Engineer: The target is thioredoxin, a small protein that reduces disulfide bonds. The site is a patch of loops and neighboring helices, and the binder is a 70-residue minibinder.

Target sequence: MGANTITVTDDTFAAEVLQSDKPVLVDFWATWCGPCKMVAPVLEEIAGDHADKLTVAKLDVDASPATARDFQIMSIPTMILFQDGKPTKTIVGAKGKAALLRELDGVVGA

Starting binder: SEEEEFITEFYIKLVRFKTQLAYFRYAREQAGDGGDSPELREARRSFEEARAAFLRVLERRARRLRARRR

How do they meet?

Analyst: Through the binder's first helix, which runs from target R69 and P65, past M74, to W32, I76 and P35. All structures and binding outcomes here are computer predictions, not measurements.

Engineer: Binder V15 rests on target M74, while binder Y23 touches P35 and hydrogen-bonds to the I76 backbone. Is the binder improved by V15F/Y23M?

Analyst: It appears not; predicted binding worsens. The variant has no reliable placement on the target. Crowding by phenylalanine or loss of the tyrosine's bond could be responsible, but the two can't be separated.

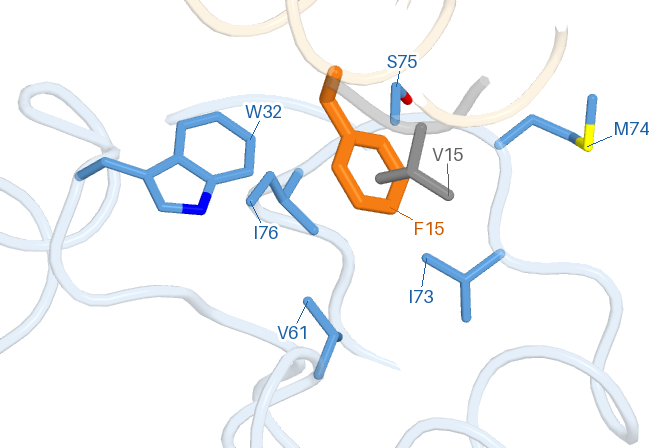
V15F near target W32, V61 and I73 to I76, with the old side chain gray, the new one orange and target residues blue. Throughout, dashed lines are the polar contacts of just the one model drawn; the description keeps to bonds found in a majority of the models.

Engineer: Binder Y11 lies against target A68 and R69, hydrogen-bonding to their backbones and that of I73. Any binding penalty from Y11F/Y23R, which also replaces the tyrosine on P35?

Analyst: Yes, a predicted penalty. The new contacts are uncertain. Both tyrosine hydroxyls disappear, and arginine brings charge toward a nonpolar proline, either of which might hurt.

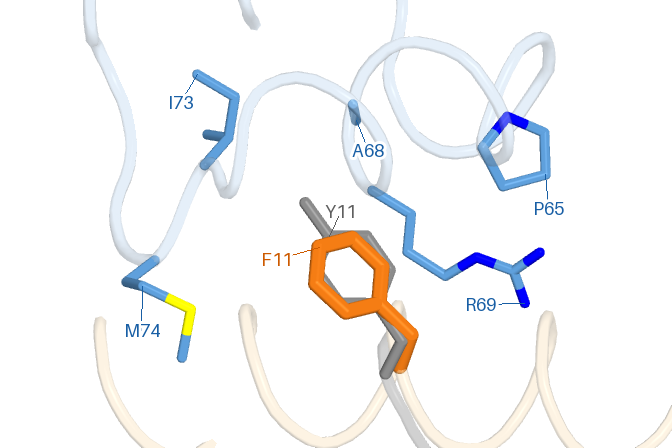
Y11F with target P65, A68, R69, I73 and M74.

Engineer: Y11Q/Y23I replaces the same two backbone-bonding tyrosines. Claim: this variant is a better binder than the working design. Agree or disagree?

Analyst: Disagree; it is expected to bind worse. No dependable pose emerges. Losing two aromatic rings may cost packing, though neither mutation can be blamed individually.

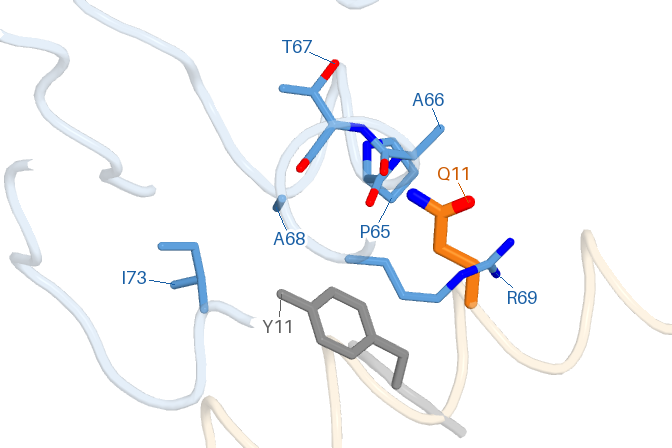
Y11Q, with the variant laid onto the earlier design's pose, beside target P65 to R69 and I73.

Engineer: Binder R16 lies against target W32. Can you tell me whether R16G makes a weaker binder?

Analyst: Yes, a weaker one in the prediction, with its position unresolved. Glycine leaves no side chain to cover the tryptophan and tends to destabilize helices, so both effects may contribute.

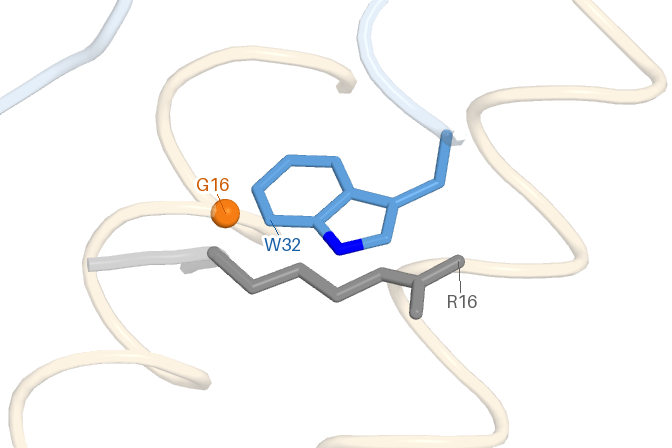
R16G beside target W32.

Engineer: V15T changes only the valine on target M74. Is its effect on affinity enhancing, neutral or detrimental?

Analyst: Detrimental, as modelled. The bound arrangement is unclear, but threonine is about the size of valine with a hydroxyl replacing a methyl, which suggests this position prefers a nonpolar group.

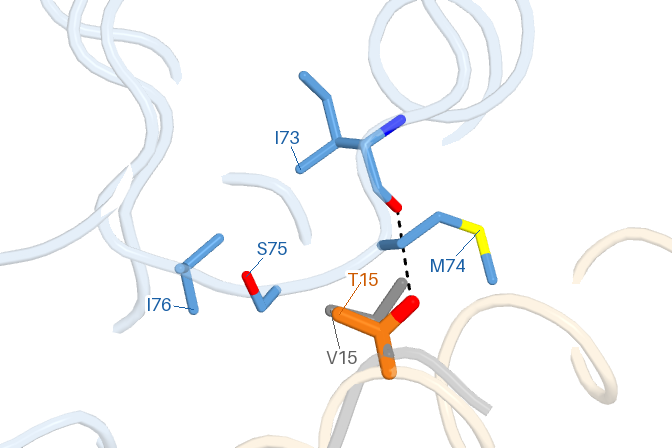
V15T with target I73, M74, S75 and I76.

Engineer: Binder I12 touches target P65, next to Y11 on A68 and R69. Does Y11L/I12W improve the binder?

Analyst: Apparently not; computed binding declines. There is no trustworthy pose to inspect. Leucine cannot make the tyrosine's hydrogen bonds, and tryptophan may be too bulky beside P65.

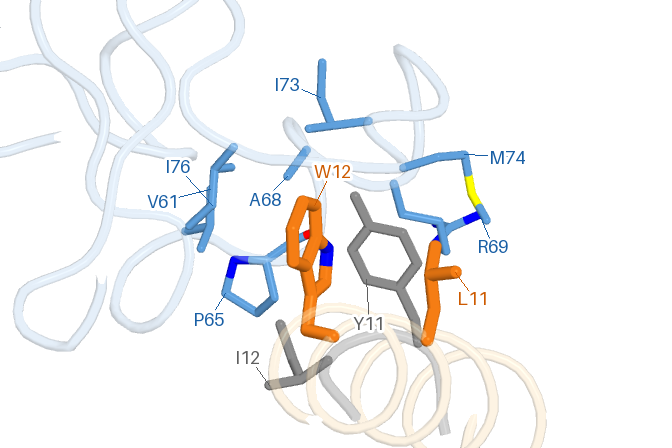
Y11L/I12W among target V61, P65, A68, R69, I73, M74 and I76.

Engineer: Y11D swaps the ring lying on target A68 and R69 for an acid. Any penalty?

Analyst: Yes, binding is predicted to suffer, and the variant's placement is doubtful. Aspartate could attract R69, but is probably too short to replace the tyrosine's packing and backbone bonds. The starting sequence remains the working design.

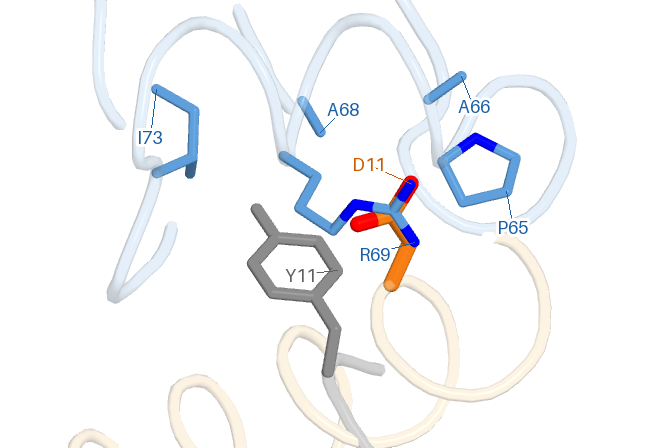
Y11D, with the variant superimposed on the earlier design's pose, near target P65, A66, A68, R69 and I73.

Engineer: Binder L14 sits against target M74. Claim: L14M binds better than the working design. Agree or disagree?

Analyst: Agree; it is predicted to bind far better, and becomes the working design. M14 touches the same M74, so the contacts alone don't explain so large a gain. Its flexible, unbranched chain may fit the target methionine more closely.

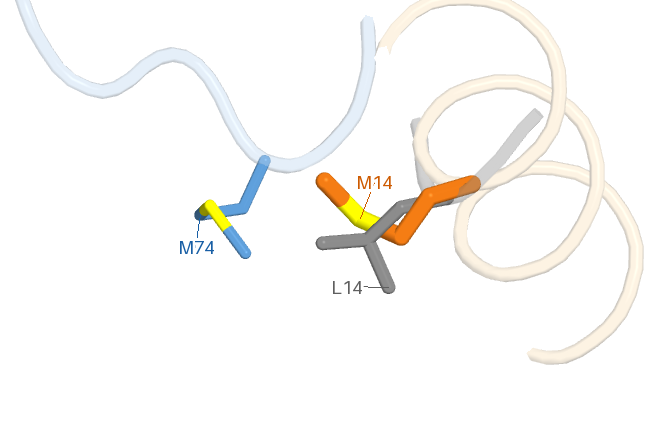
L14M beside target M74.

Engineer: Binder E4 forms a salt bridge with target R69. Would E4I weaken binding?

Analyst: Yes, the modelled binding is far weaker. I4 makes no consistent contact with the target. The likely cost is the lost charge pairing, which a hydrocarbon side chain cannot supply.

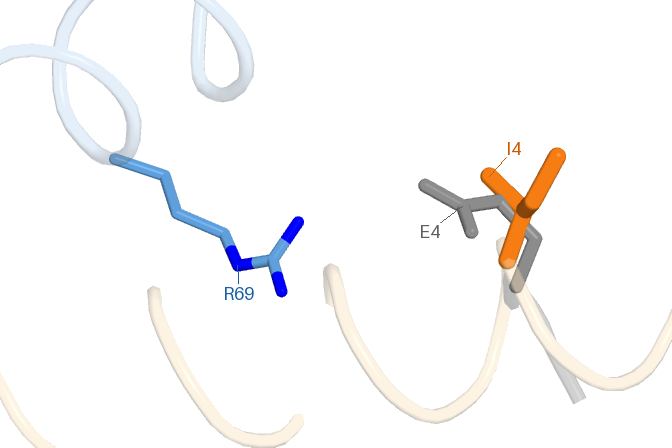
E4I beside target R69.

Engineer: R16I puts a branched hydrophobic residue in place of the arginine on target W32. How would you classify its effect on affinity?

Analyst: Strongly detrimental, by prediction. The variant finds no convincing pose. Arginine can lay its long chain and flat, charged tip along an aromatic ring, an interaction isoleucine probably cannot match.

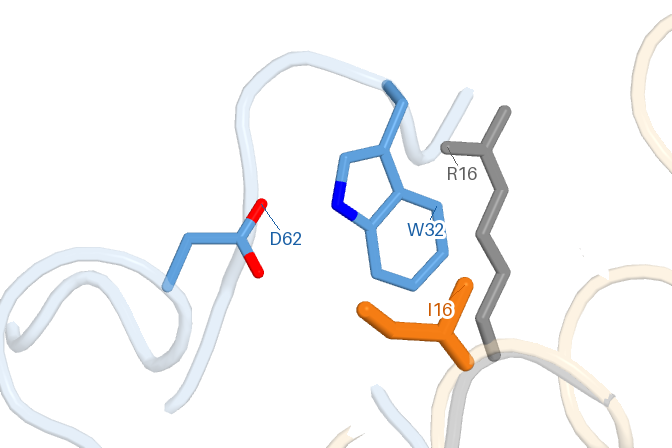
R16I with target W32 and D62.

Engineer: Binder Y11 now hydrogen-bonds to the target's A68 and I73 backbones, and R16 still covers W32. Is the binder improved by Y11F/R16Q?

Analyst: It appears not; predicted binding is far worse. F11 lies against A68, R69 and I73, and Q16 still meets W32. With packing retained, the missing hydroxyl, the missing positive charge, or both may account for the drop.

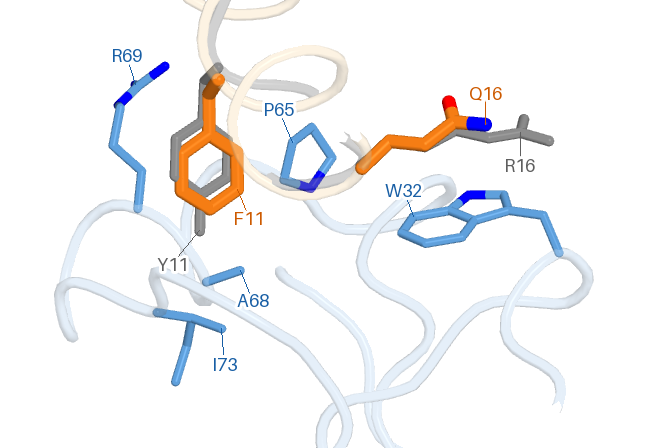
Y11F/R16Q with target W32, P65, A68, R69 and I73.

Engineer: Binder V15 and K18 both contact target M74. Any binding penalty from V15I/K18V?

Analyst: None; it's a predicted bonus, and both mutations join M14 in the working design. I15 reaches target V61, I73 and I76, while V18 only grazes M74 and S75. Binder Y11 loses its bond to the A68 backbone. Better filling of a hydrophobic patch by I15 is plausible, but neither mutation is tested alone.

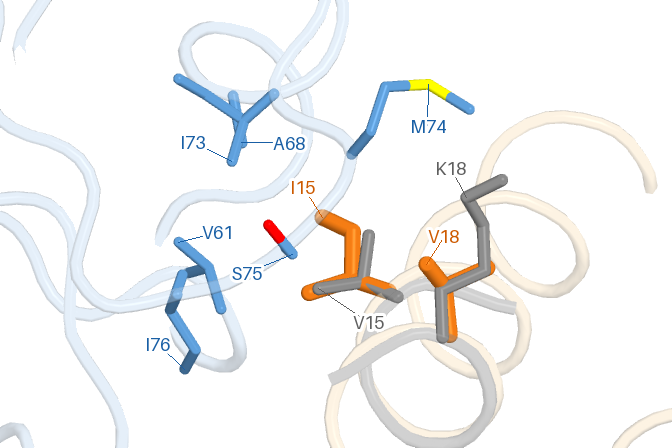
V15I/K18V among target V61, A68 and I73 to I76.

Engineer: Binder I7 leans on target R69. Claim: I7T is a better binder than the working design. Agree or disagree?

Analyst: Disagree; its computed binding is worse. T7 hardly reaches R69, and binder I15 loses contact with target V61. Binder T8 gains a hydrogen bond to R69, and Y11 gains bonds to the A68 and R69 backbones, but these apparently don't repay the lost packing.

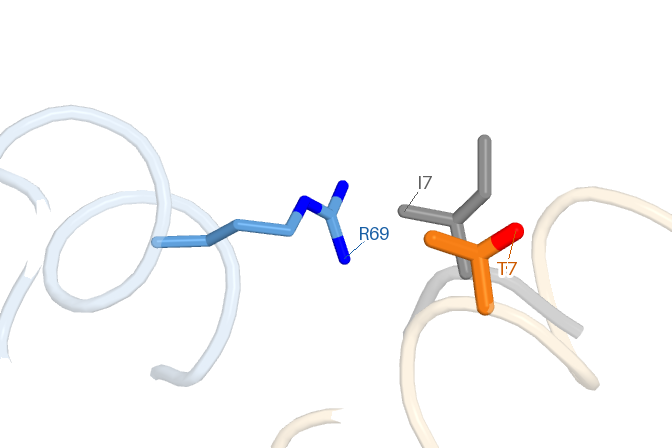
I7T beside target R69.

Engineer: R16Y offers target W32 an aromatic neighbor instead of arginine. Does that make the binder weaker?

Analyst: Yes, it is expected to be weaker. Y16 still rests on W32, so simply touching the ring seems insufficient. An attraction between arginine's positive charge and the aromatic face would fit all the replacements at this position.

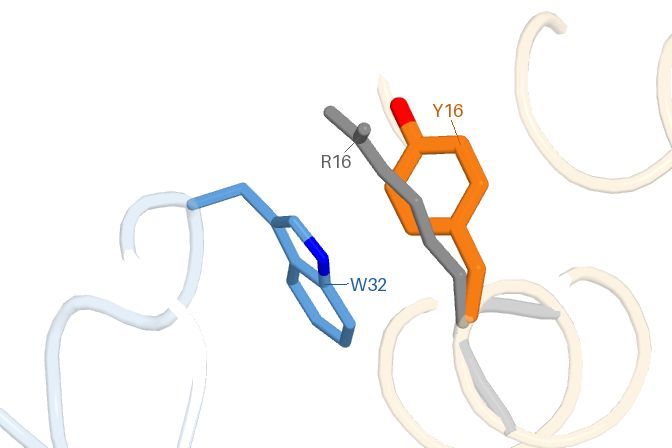
R16Y beside target W32.

Engineer: In the current working design, binder Y11 just packs against target R69. In this setting, is Y11D enhancing, neutral or detrimental?

Analyst: Detrimental to predicted affinity again. D11 keeps contact with R69 and adds a salt bridge to it. The tyrosine's broad surface may be worth more than a charge pair that must compete with water.

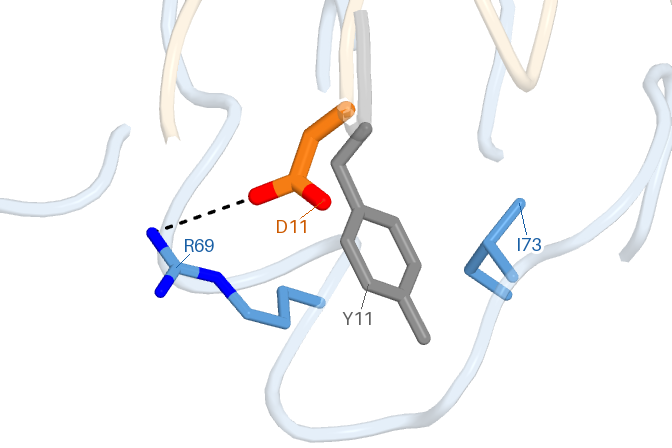
Y11D with target R69 and I73.

Engineer: Binder Y23 still touches target P35 and bonds to the I76 backbone. Is the binder improved by Y23I alone?

Analyst: It appears so; modelled binding improves, and I23 enters the working design. It keeps the P35 contact and gives up the hydrogen bond. The contacts don't explain the gain, though a compact nonpolar group may sit better against proline. This hints that Y11Q drove the earlier Y11Q/Y23I loss, but the surrounding sequence has changed since then.

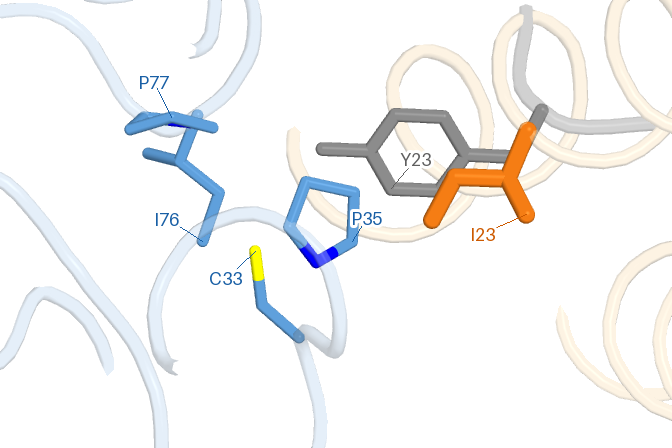
Y23I with target C33, P35, I76 and P77.

Engineer: Binder I12 rests on target P65. Any penalty from I12R?

Analyst: None predicted, and no bonus either. R12 trades the P65 contact for a hydrogen bond to the target's D62 backbone, perhaps an even exchange. The working design keeps I12.

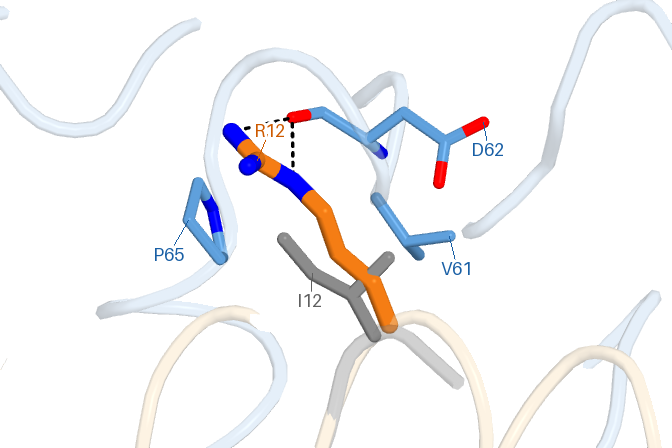
I12R with target V61, D62 and P65.

Engineer: Which design comes out best overall?

Analyst: The one carrying L14M/V15I/K18V/Y23I. It is predicted to bind far better than the start, with a confidently modelled interface.

Final binder: SEEEEFITEFYIKMIRFVTQLAIFRYAREQAGDGGDSPELREARRSFEEARAAFLRVLERRARRLRARRR

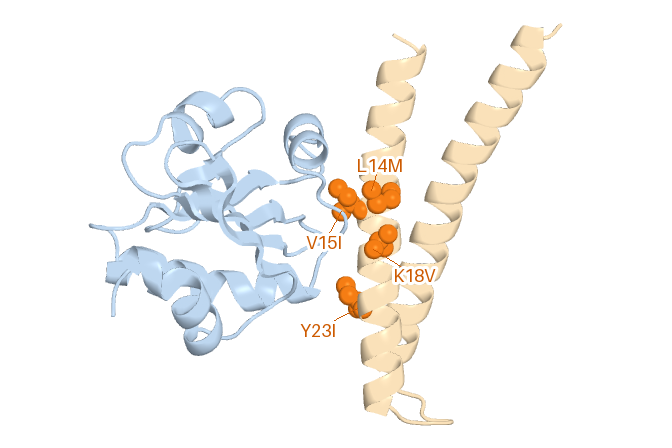
The whole final complex, with the target pale blue, the binder pale orange and side chains that differ from the start as orange spheres.

Engineer: What does this target want from a binder?

Analyst: The predictions favor one helix with a largely nonpolar face. That means methionine at binder position 14 against target M74, isoleucine at 23 against P35, and isoleucine at 15 against V61, I73 and I76. The support for I15 is shared with V18, which touches M74 in the final design.

Around target R69, they favor a hydrophobic residue at binder position 7 and tyrosine at 11. Glutamate at 4 is strongly preferred to isoleucine, although its salt bridge is not among the final contacts. Target W32 is best served by arginine at 16. Binder T19 and Q20 also touch W32, T19 bonds to the I76 backbone, and T8 meets P65, but those positions are untested. Position 12 accepts isoleucine or arginine.

The predictions argue against replacing binder R16 or Y11, making position 4 hydrophobic, or putting threonine at 7 or 15. They also warn against giving up packing around target R69 to gain a hydrogen bond or salt bridge.